Client: My target is a bacterial nucleotidyltransferase: MRDTKERLQDMLEAIAAIERYSNRDRSTFEQDELLQVWFLYHLQIIGEAARALPKEVRALAPDIPWPKIIGMRNVLVHGYFAVDKDIVWEAVTRDIPTLKFALEGLLKKLEQLGYGG

The starting binder is this nanobody: EVQLVESGGGVVQPGGSLRLSCAASGFTFSDAFLYWYRQAAGIERELIASIMDGGGPAYVDSVKGRFTISRDNSENTMYLQMNSLRAEDTGLYYCAALGRRRGRLSEYWGQGTLVTVSS

Co-folded model of the target and the binder:
């Protein structure tokens, strides 16, 4: 279960990296290739960490849309030449703040249940 | 321990070239996400270039076509080739990495190397 806490912390750190630049406007995002790659990379990290969580851990937070979150890991692999900027922007501006709150709650729940490290 | 050590900074005239190096140790370099920041006096650090394992480089518009980021996984070293340098490129250049150590993903930073472009 130490691995579970580390995966959740990886997700929260990737979220913090995204938030470093998430106050930019849409026009800036659309014209900044480096910012696009930065967001895509960290969304991939979040998805990979989420996939590595045991199903029983994910079941403790059923309000998190796990299939959507896990699917973010494929954005770079499948969409490098056809990146959908609307999907990336929506993930960064809408999904990430909600996910952050839910993940903090999941960490607290795991600590109350004696999970982790 | 983790170390990122920049080198290759210096003073150069406009239009000149410099090659920065970033020697890394203490984390898994070969799959790390590597990037450069720069910071001019009184300004926030600007992310200017990145390169990931298996992916292409990315650049901010102000350096695109003039700077080239690369990595040598066999030497655990990242490079920034800077051509056609301009006065506005003056600043402290930091290498950075998002890498794994003992299974944990963390961000690491170098101390910076100074680039001065002046005529």

How does it sit?

Consultant: The structures and changes in binding discussed here all come from computation, not measurement. Numbering is sequential along each chain, with no antibody scheme. The nanobody lies against target helices, with its Phe33, Tyr35, Leu47, Met52, Ala58 and Leu98 covering a largely hydrophobic patch around target Leu34, Val37, Trp38 and Tyr41. Binder Lys64, Arg100, Arg104 and Glu107 add salt bridges. This design is our initial incumbent, against which mutants are judged.

Client: What does p.Asp31Thr/p.Phe33Tyr do to the binder?

Consultant: It ranks far worse. In CDR1, Asp31 grazes target Tyr41, while Phe33 rests against target Val37, Trp38 and Tyr41. The mutant has no reliable pose, so its contacts are unknown and neither substitution can be singled out.

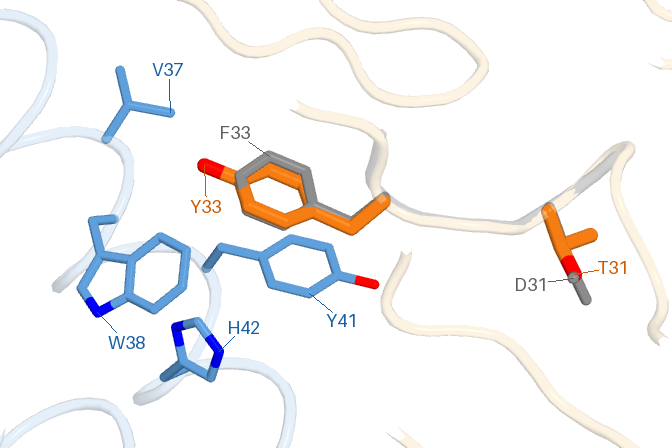
Overlay of p.Asp31Thr/p.Phe33Tyr on the incumbent's pose, with old side chains gray, new ones orange, and target Val37, Trp38, Tyr41 and His42 blue. Throughout, dashed lines are the polar contacts of just the one model drawn; the text counts only contacts that most of the models share.

Client: And p.Phe33Tyr/p.Asp53Pro?

Consultant: Predicted affinity falls sharply, and the binder cannot be placed with confidence. Its Asp53 has no stable target contact, but proline might distort CDR2. The hydroxyl added at position 33 could also contribute.

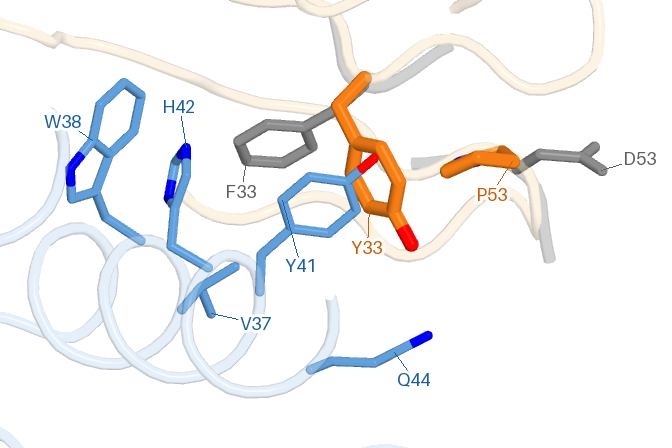
Overlay of p.Phe33Tyr/p.Asp53Pro near target Trp38, Tyr41 and Gln44.

Client: How about p.Ser50Tyr/p.Gly56Ala?

Consultant: This CDR2 mutant ranks much worse, with no dependable pose. Ser50 brushes target Leu34 and Val37, perhaps leaving little room for a ring. Gly56 makes no lasting contact, though its flexibility may serve the loop.

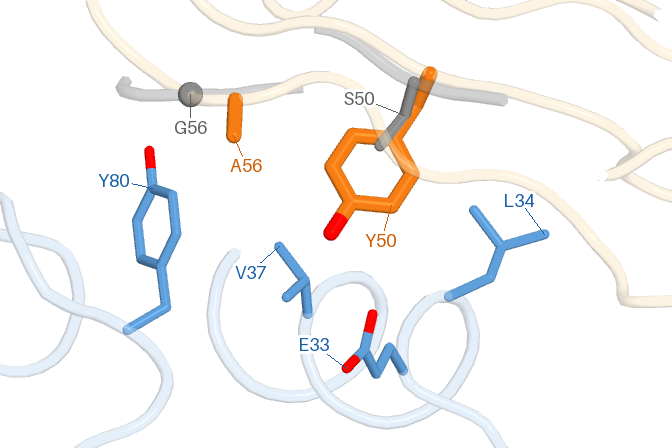
View of p.Ser50Tyr/p.Gly56Ala with target Glu33, Leu34, Val37 and Tyr80.

Client: What about p.Arg100Asn/p.Gly103Lys in CDR3?

Consultant: Predicted affinity is lower. Arg100 forms a salt bridge with target Asp10, and the Gly103 backbone hydrogen-bonds to target Arg7. The new contacts are uncertain, but asparagine lacks the bridging charge, and lysine may be repelled by Arg7.

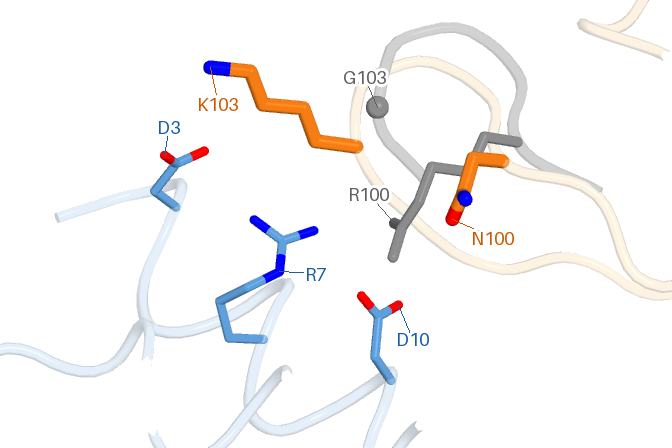
Overlay of p.Arg100Asn/p.Gly103Lys near target Asp3, Arg7 and Asp10.

Client: And p.Asp31Gly/p.Phe33Gly?

Consultant: It ranks far worse and has no settled placement. Glycine removes the ring that covers target Val37, Trp38 and Tyr41, and two glycines may also loosen CDR1.

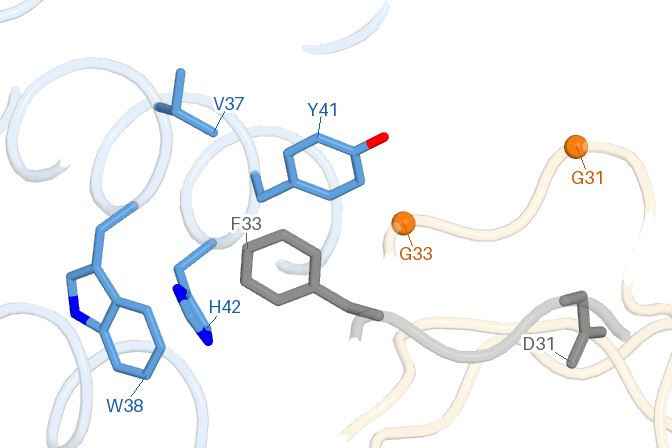
View of p.Asp31Gly/p.Phe33Gly with target Val37, Trp38 and Tyr41.

Client: How does p.Met52Phe/p.Arg100Glu fare?

Consultant: Predicted affinity falls steeply, leaving the pose uncertain. Flexible Met52 fits against target Tyr41 and Leu76, where a rigid ring might not. Glutamate at binder position 100 would turn attraction to target Asp10 into repulsion.

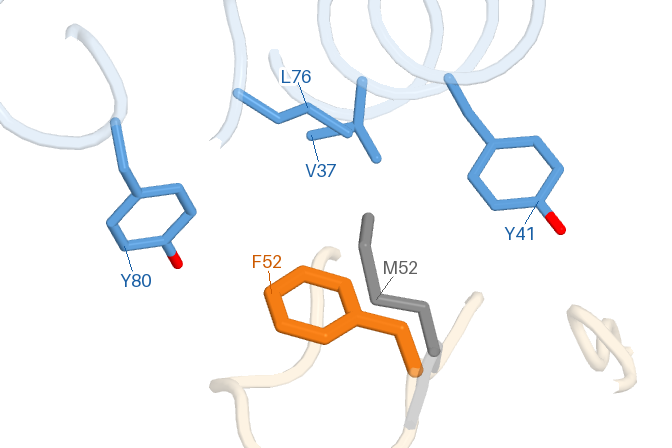
Overlay of p.Met52Phe near target Val37, Tyr41, Leu76 and Tyr80.

Client: And p.Ser50Thr/p.Arg104Tyr?

Consultant: That ranks much worse. Arg104 pairs with target Asp10 and Glu13, salt bridges that tyrosine cannot make, while threonine adds a branch near target Leu34 and Val37. Either could matter, and no trustworthy pose shows the new contacts.

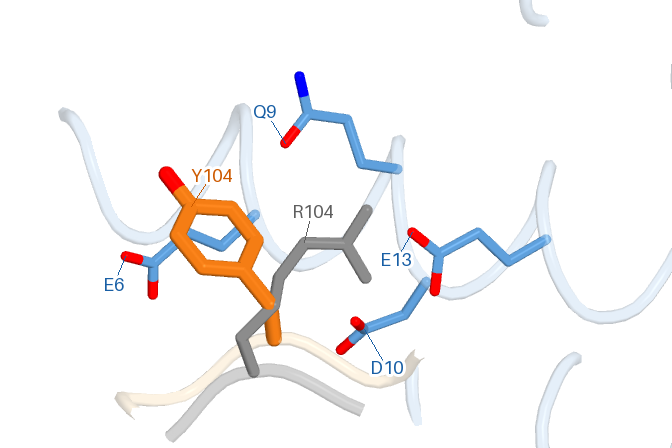
View of p.Arg104Tyr with target Glu6, Gln9, Asp10 and Glu13.

Client: What does p.Asp31Asn do alone?

Consultant: Predicted affinity is far lower, with no clear pose. The substitution removes a charge while keeping the size. Since Asp31 only skims target Tyr41, the contacts do not explain so large an effect.

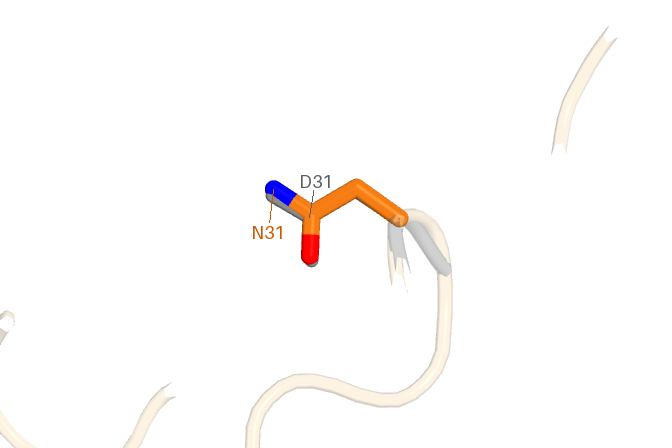
Overlay of p.Asp31Asn, with no target residue close enough to draw.

Client: And p.Phe33Trp/p.Gly103Glu?

Consultant: The mutant ranks far worse, and its placement is unresolved. Tryptophan may crowd the site Phe33 occupies, and replacing Gly103 may disturb the backbone that bonds to target Arg7.

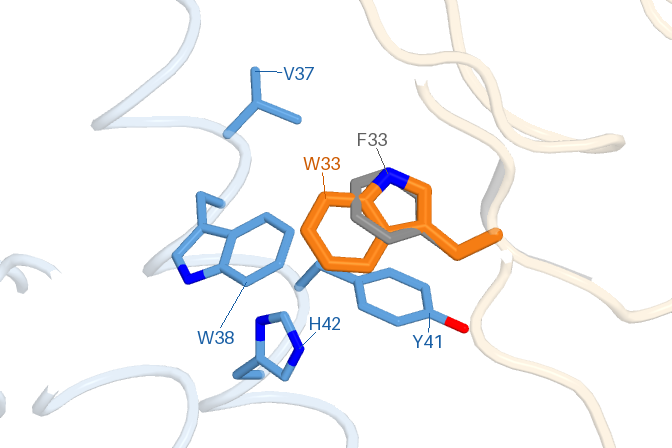
Overlay of p.Phe33Trp near target Val37, Trp38, Tyr41 and His42.

Client: What about p.Phe33Met/p.Tyr59Asn?

Consultant: Predicted affinity falls a long way, without a reliable pose. Two binder rings go at once: Phe33 from the hydrophobic patch, and Tyr59, which lightly touches target Glu33 and Leu34. Either loss could be responsible.

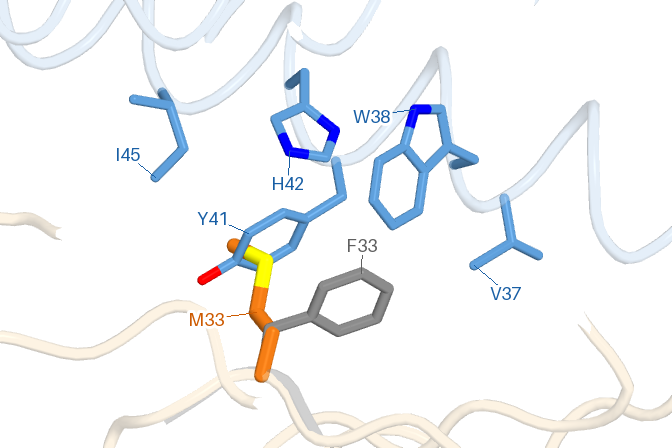
Overlay of p.Phe33Met near target Trp38, Tyr41 and Ile45.

Client: And p.Tyr35Trp?

Consultant: It ranks far worse. Tyr35 in CDR1 leans on target Trp38. The larger indole may not fit there, although the mutant's pose is too uncertain to show a clash.

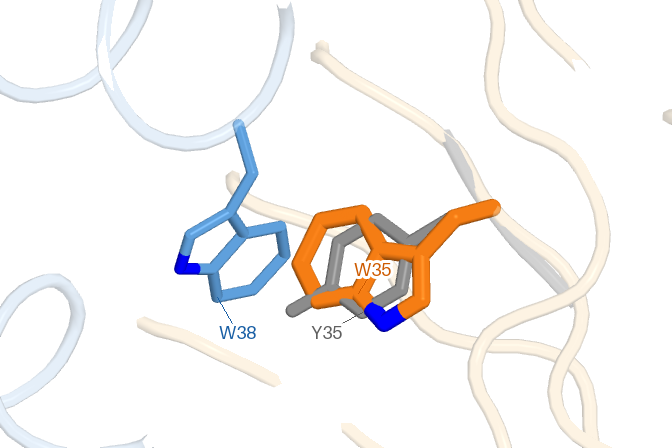
Overlay of p.Tyr35Trp beside target Trp38.

Client: How does p.Phe33Ile/p.Ser106Asp compare?

Consultant: Predicted affinity is much lower, and the new contacts are unknown. Branched isoleucine may match target Trp38 and Tyr41 less well than a flat ring. Binder Ser106 grazes target Glu13, so aspartate could bring like charges together.

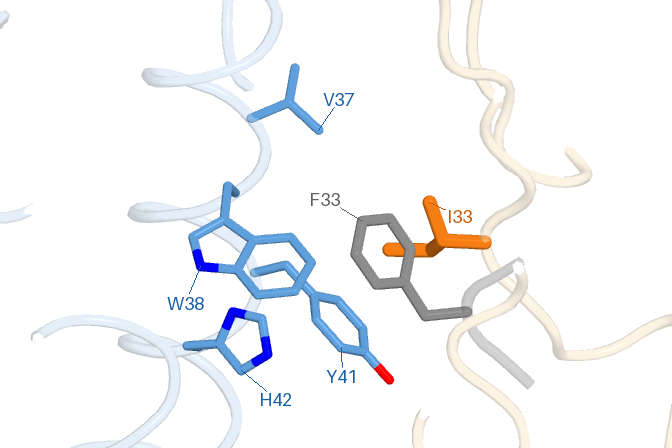
View of p.Phe33Ile with target Val37, Trp38, Tyr41 and His42.

Client: And p.Tyr59Gln?

Consultant: It ranks far worse, with no dependable placement. The faint contacts of Tyr59 with target Glu33 and Leu34 do not account for that. Its ring may instead support the binder's own structure around CDR2.

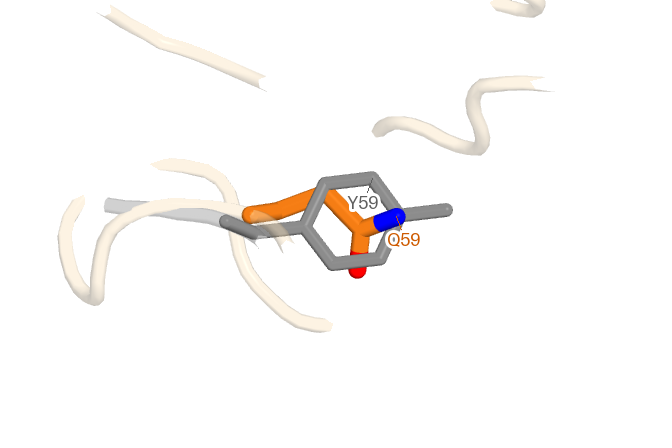
Overlay of p.Tyr59Gln, with no target residue near enough to show.

Client: What about p.Asp31Thr/p.Leu98Phe?

Consultant: Predicted affinity rises sharply, and this mutant becomes the incumbent. In CDR3, Leu98 meets target Tyr41 and His42; Phe98 keeps both and also reaches Glu13 and Trp38. Binder Leu47 gains contact with target Tyr21, while Thr31 has no steady partner. A broader ring filling the aromatic patch is a plausible reason, though this comparison does not separate the substitutions.

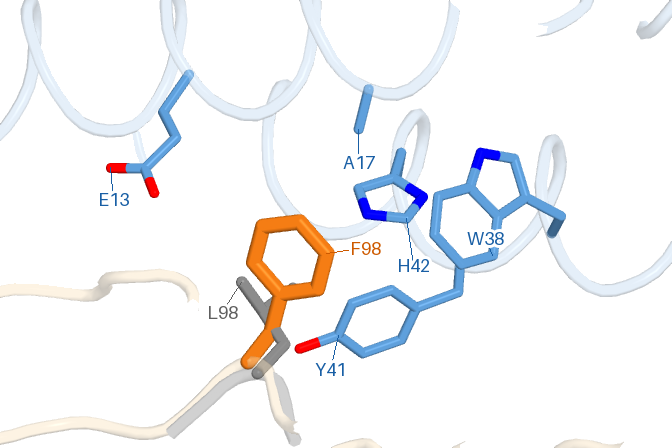
View of p.Leu98Phe with target Glu13, Trp38, Tyr41 and His42.

Client: On that background, what does p.Arg100Asp/p.Ser106Glu do?

Consultant: It ranks worse. Asp100 loses the salt bridge to target Asp10 and finds no stable replacement, while Glu106, like serine, merely brushes target Glu13. Binder Phe33 and Arg104 gain contacts with target His42 and Glu6, respectively, but extra negative charge probably suits this acidic helix poorly.

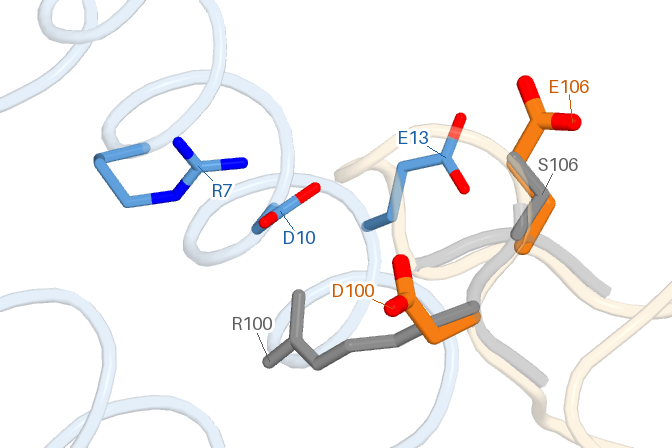
View of p.Arg100Asp/p.Ser106Glu with target Arg7, Asp10 and Glu13.

Client: And p.Phe33Tyr alone?

Consultant: Predicted affinity is higher, so Tyr33 joins Thr31 and Phe98 in the incumbent. The ring keeps target Trp38 and Tyr41 and trades Val37 for His42. Binder Phe98 gains target Ala14 and Ile45, and Arg104 hydrogen-bonds to target Gln9, suggesting that the interface settles more snugly.

This mutant differs from the earlier p.Asp31Thr/p.Phe33Tyr only by having Phe98. That isolates Phe98 as the reason they rank so far apart, and shows why a substitution should be judged in its background.

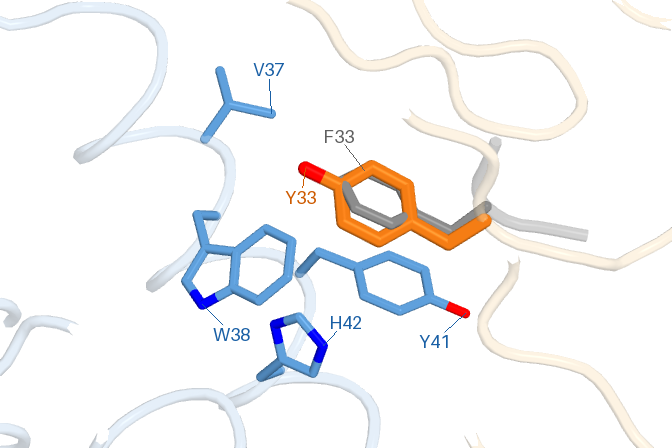
View of p.Phe33Tyr with target Val37, Trp38, Tyr41 and His42.

Client: How about p.Glu107Arg?

Consultant: Predicted affinity falls heavily, and no convincing pose remains. Glu107 in CDR3 forms a salt bridge with target Arg20, so reversing its charge probably replaces attraction with repulsion.

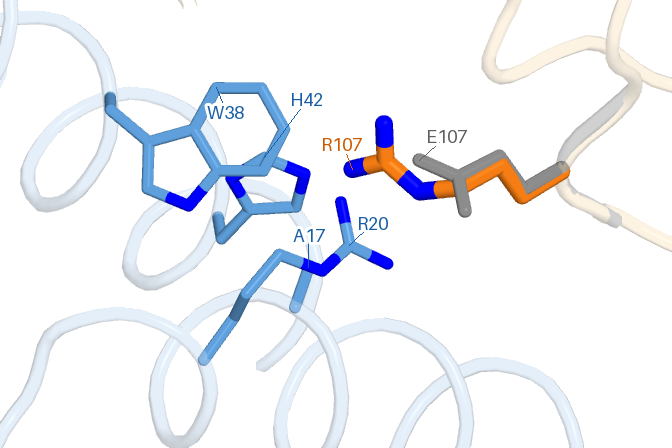
Overlay of p.Glu107Arg near target Ala17, Arg20, Trp38 and His42.

Client: And p.Tyr33Phe/p.Arg104Phe?

Consultant: It ranks worse. Phe33 keeps the same neighbours as tyrosine, and Phe104 still lies against target Glu6 and Gln9 but loses the hydrogen bond to Gln9. That may cost something, although undoing Tyr33 could explain the result by itself.

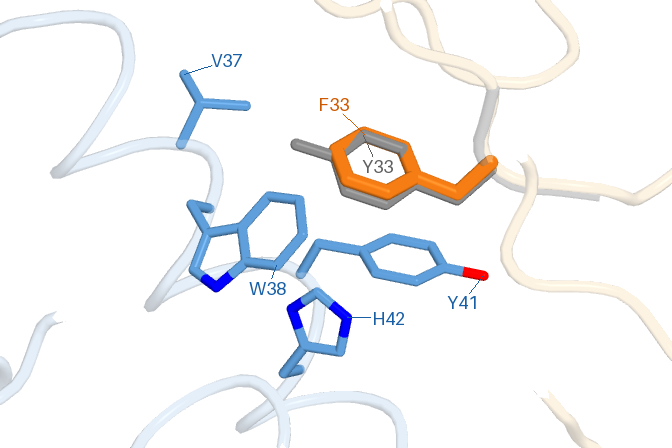
View of p.Tyr33Phe with target Val37, Trp38, Tyr41 and His42.

Client: What about p.Tyr33Phe/p.Ala58Val?

Consultant: Predicted affinity is lower. Val58 in CDR2 adds target Glu33 to alanine's contacts with Leu34 and Val37. However, binder position 33 loses target His42, and Phe98 loses target Ala14 and Ile45. This fits a role for Tyr33 in seating both rings, and leaves valine's own effect unclear.

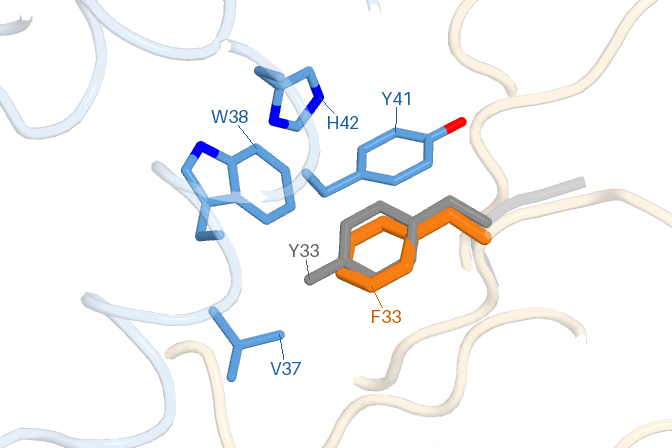
View of p.Tyr33Phe beside target Val37, Trp38, Tyr41 and His42.

Client: Which design ranks best overall?

Consultant: It is p.Asp31Thr/p.Phe33Tyr/p.Leu98Phe, which ranks far better than the start and has a confidently predicted interface: EVQLVESGGGVVQPGGSLRLSCAASGFTFSTAYLYWYRQAAGIERELIASIMDGGGPAYVDSVKGRFTISRDNSENTMYLQMNSLRAEDTGLYYCAAFGRRRGRLSEYWGQGTLVTVSS

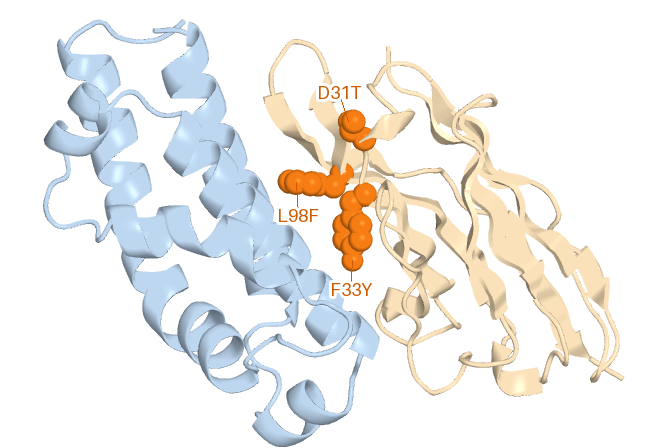
The whole final complex, with the target pale blue, the binder pale orange, and side chains that differ from the start as orange spheres.

Client: What does this target want from a binder?

Consultant: The predictions favor aromatic rings at binder positions 33 and 98: tyrosine against target Trp38, Tyr41 and His42, and phenylalanine spanning target Glu13, Ala14, Tyr41, His42 and Ile45. Binder Tyr35, Leu47, Met52 and Ala58 complete the hydrophobic cover, and framework Tyr37 hydrogen-bonds to target Arg20 and Tyr21.

Around that core, they favor complementary polar partners: binder Lys64 with target Glu33, Arg100 with target Asp10, Glu107 with target Arg20, and Arg104 with target Gln9. They disfavor tryptophan at 35, glutamine at 59, arginine at 107 and, for unclear reasons, asparagine at 31. Acids at 100 or 106 and replacements for Ser50 or Gly103 also look unpromising, though that evidence comes only from paired substitutions.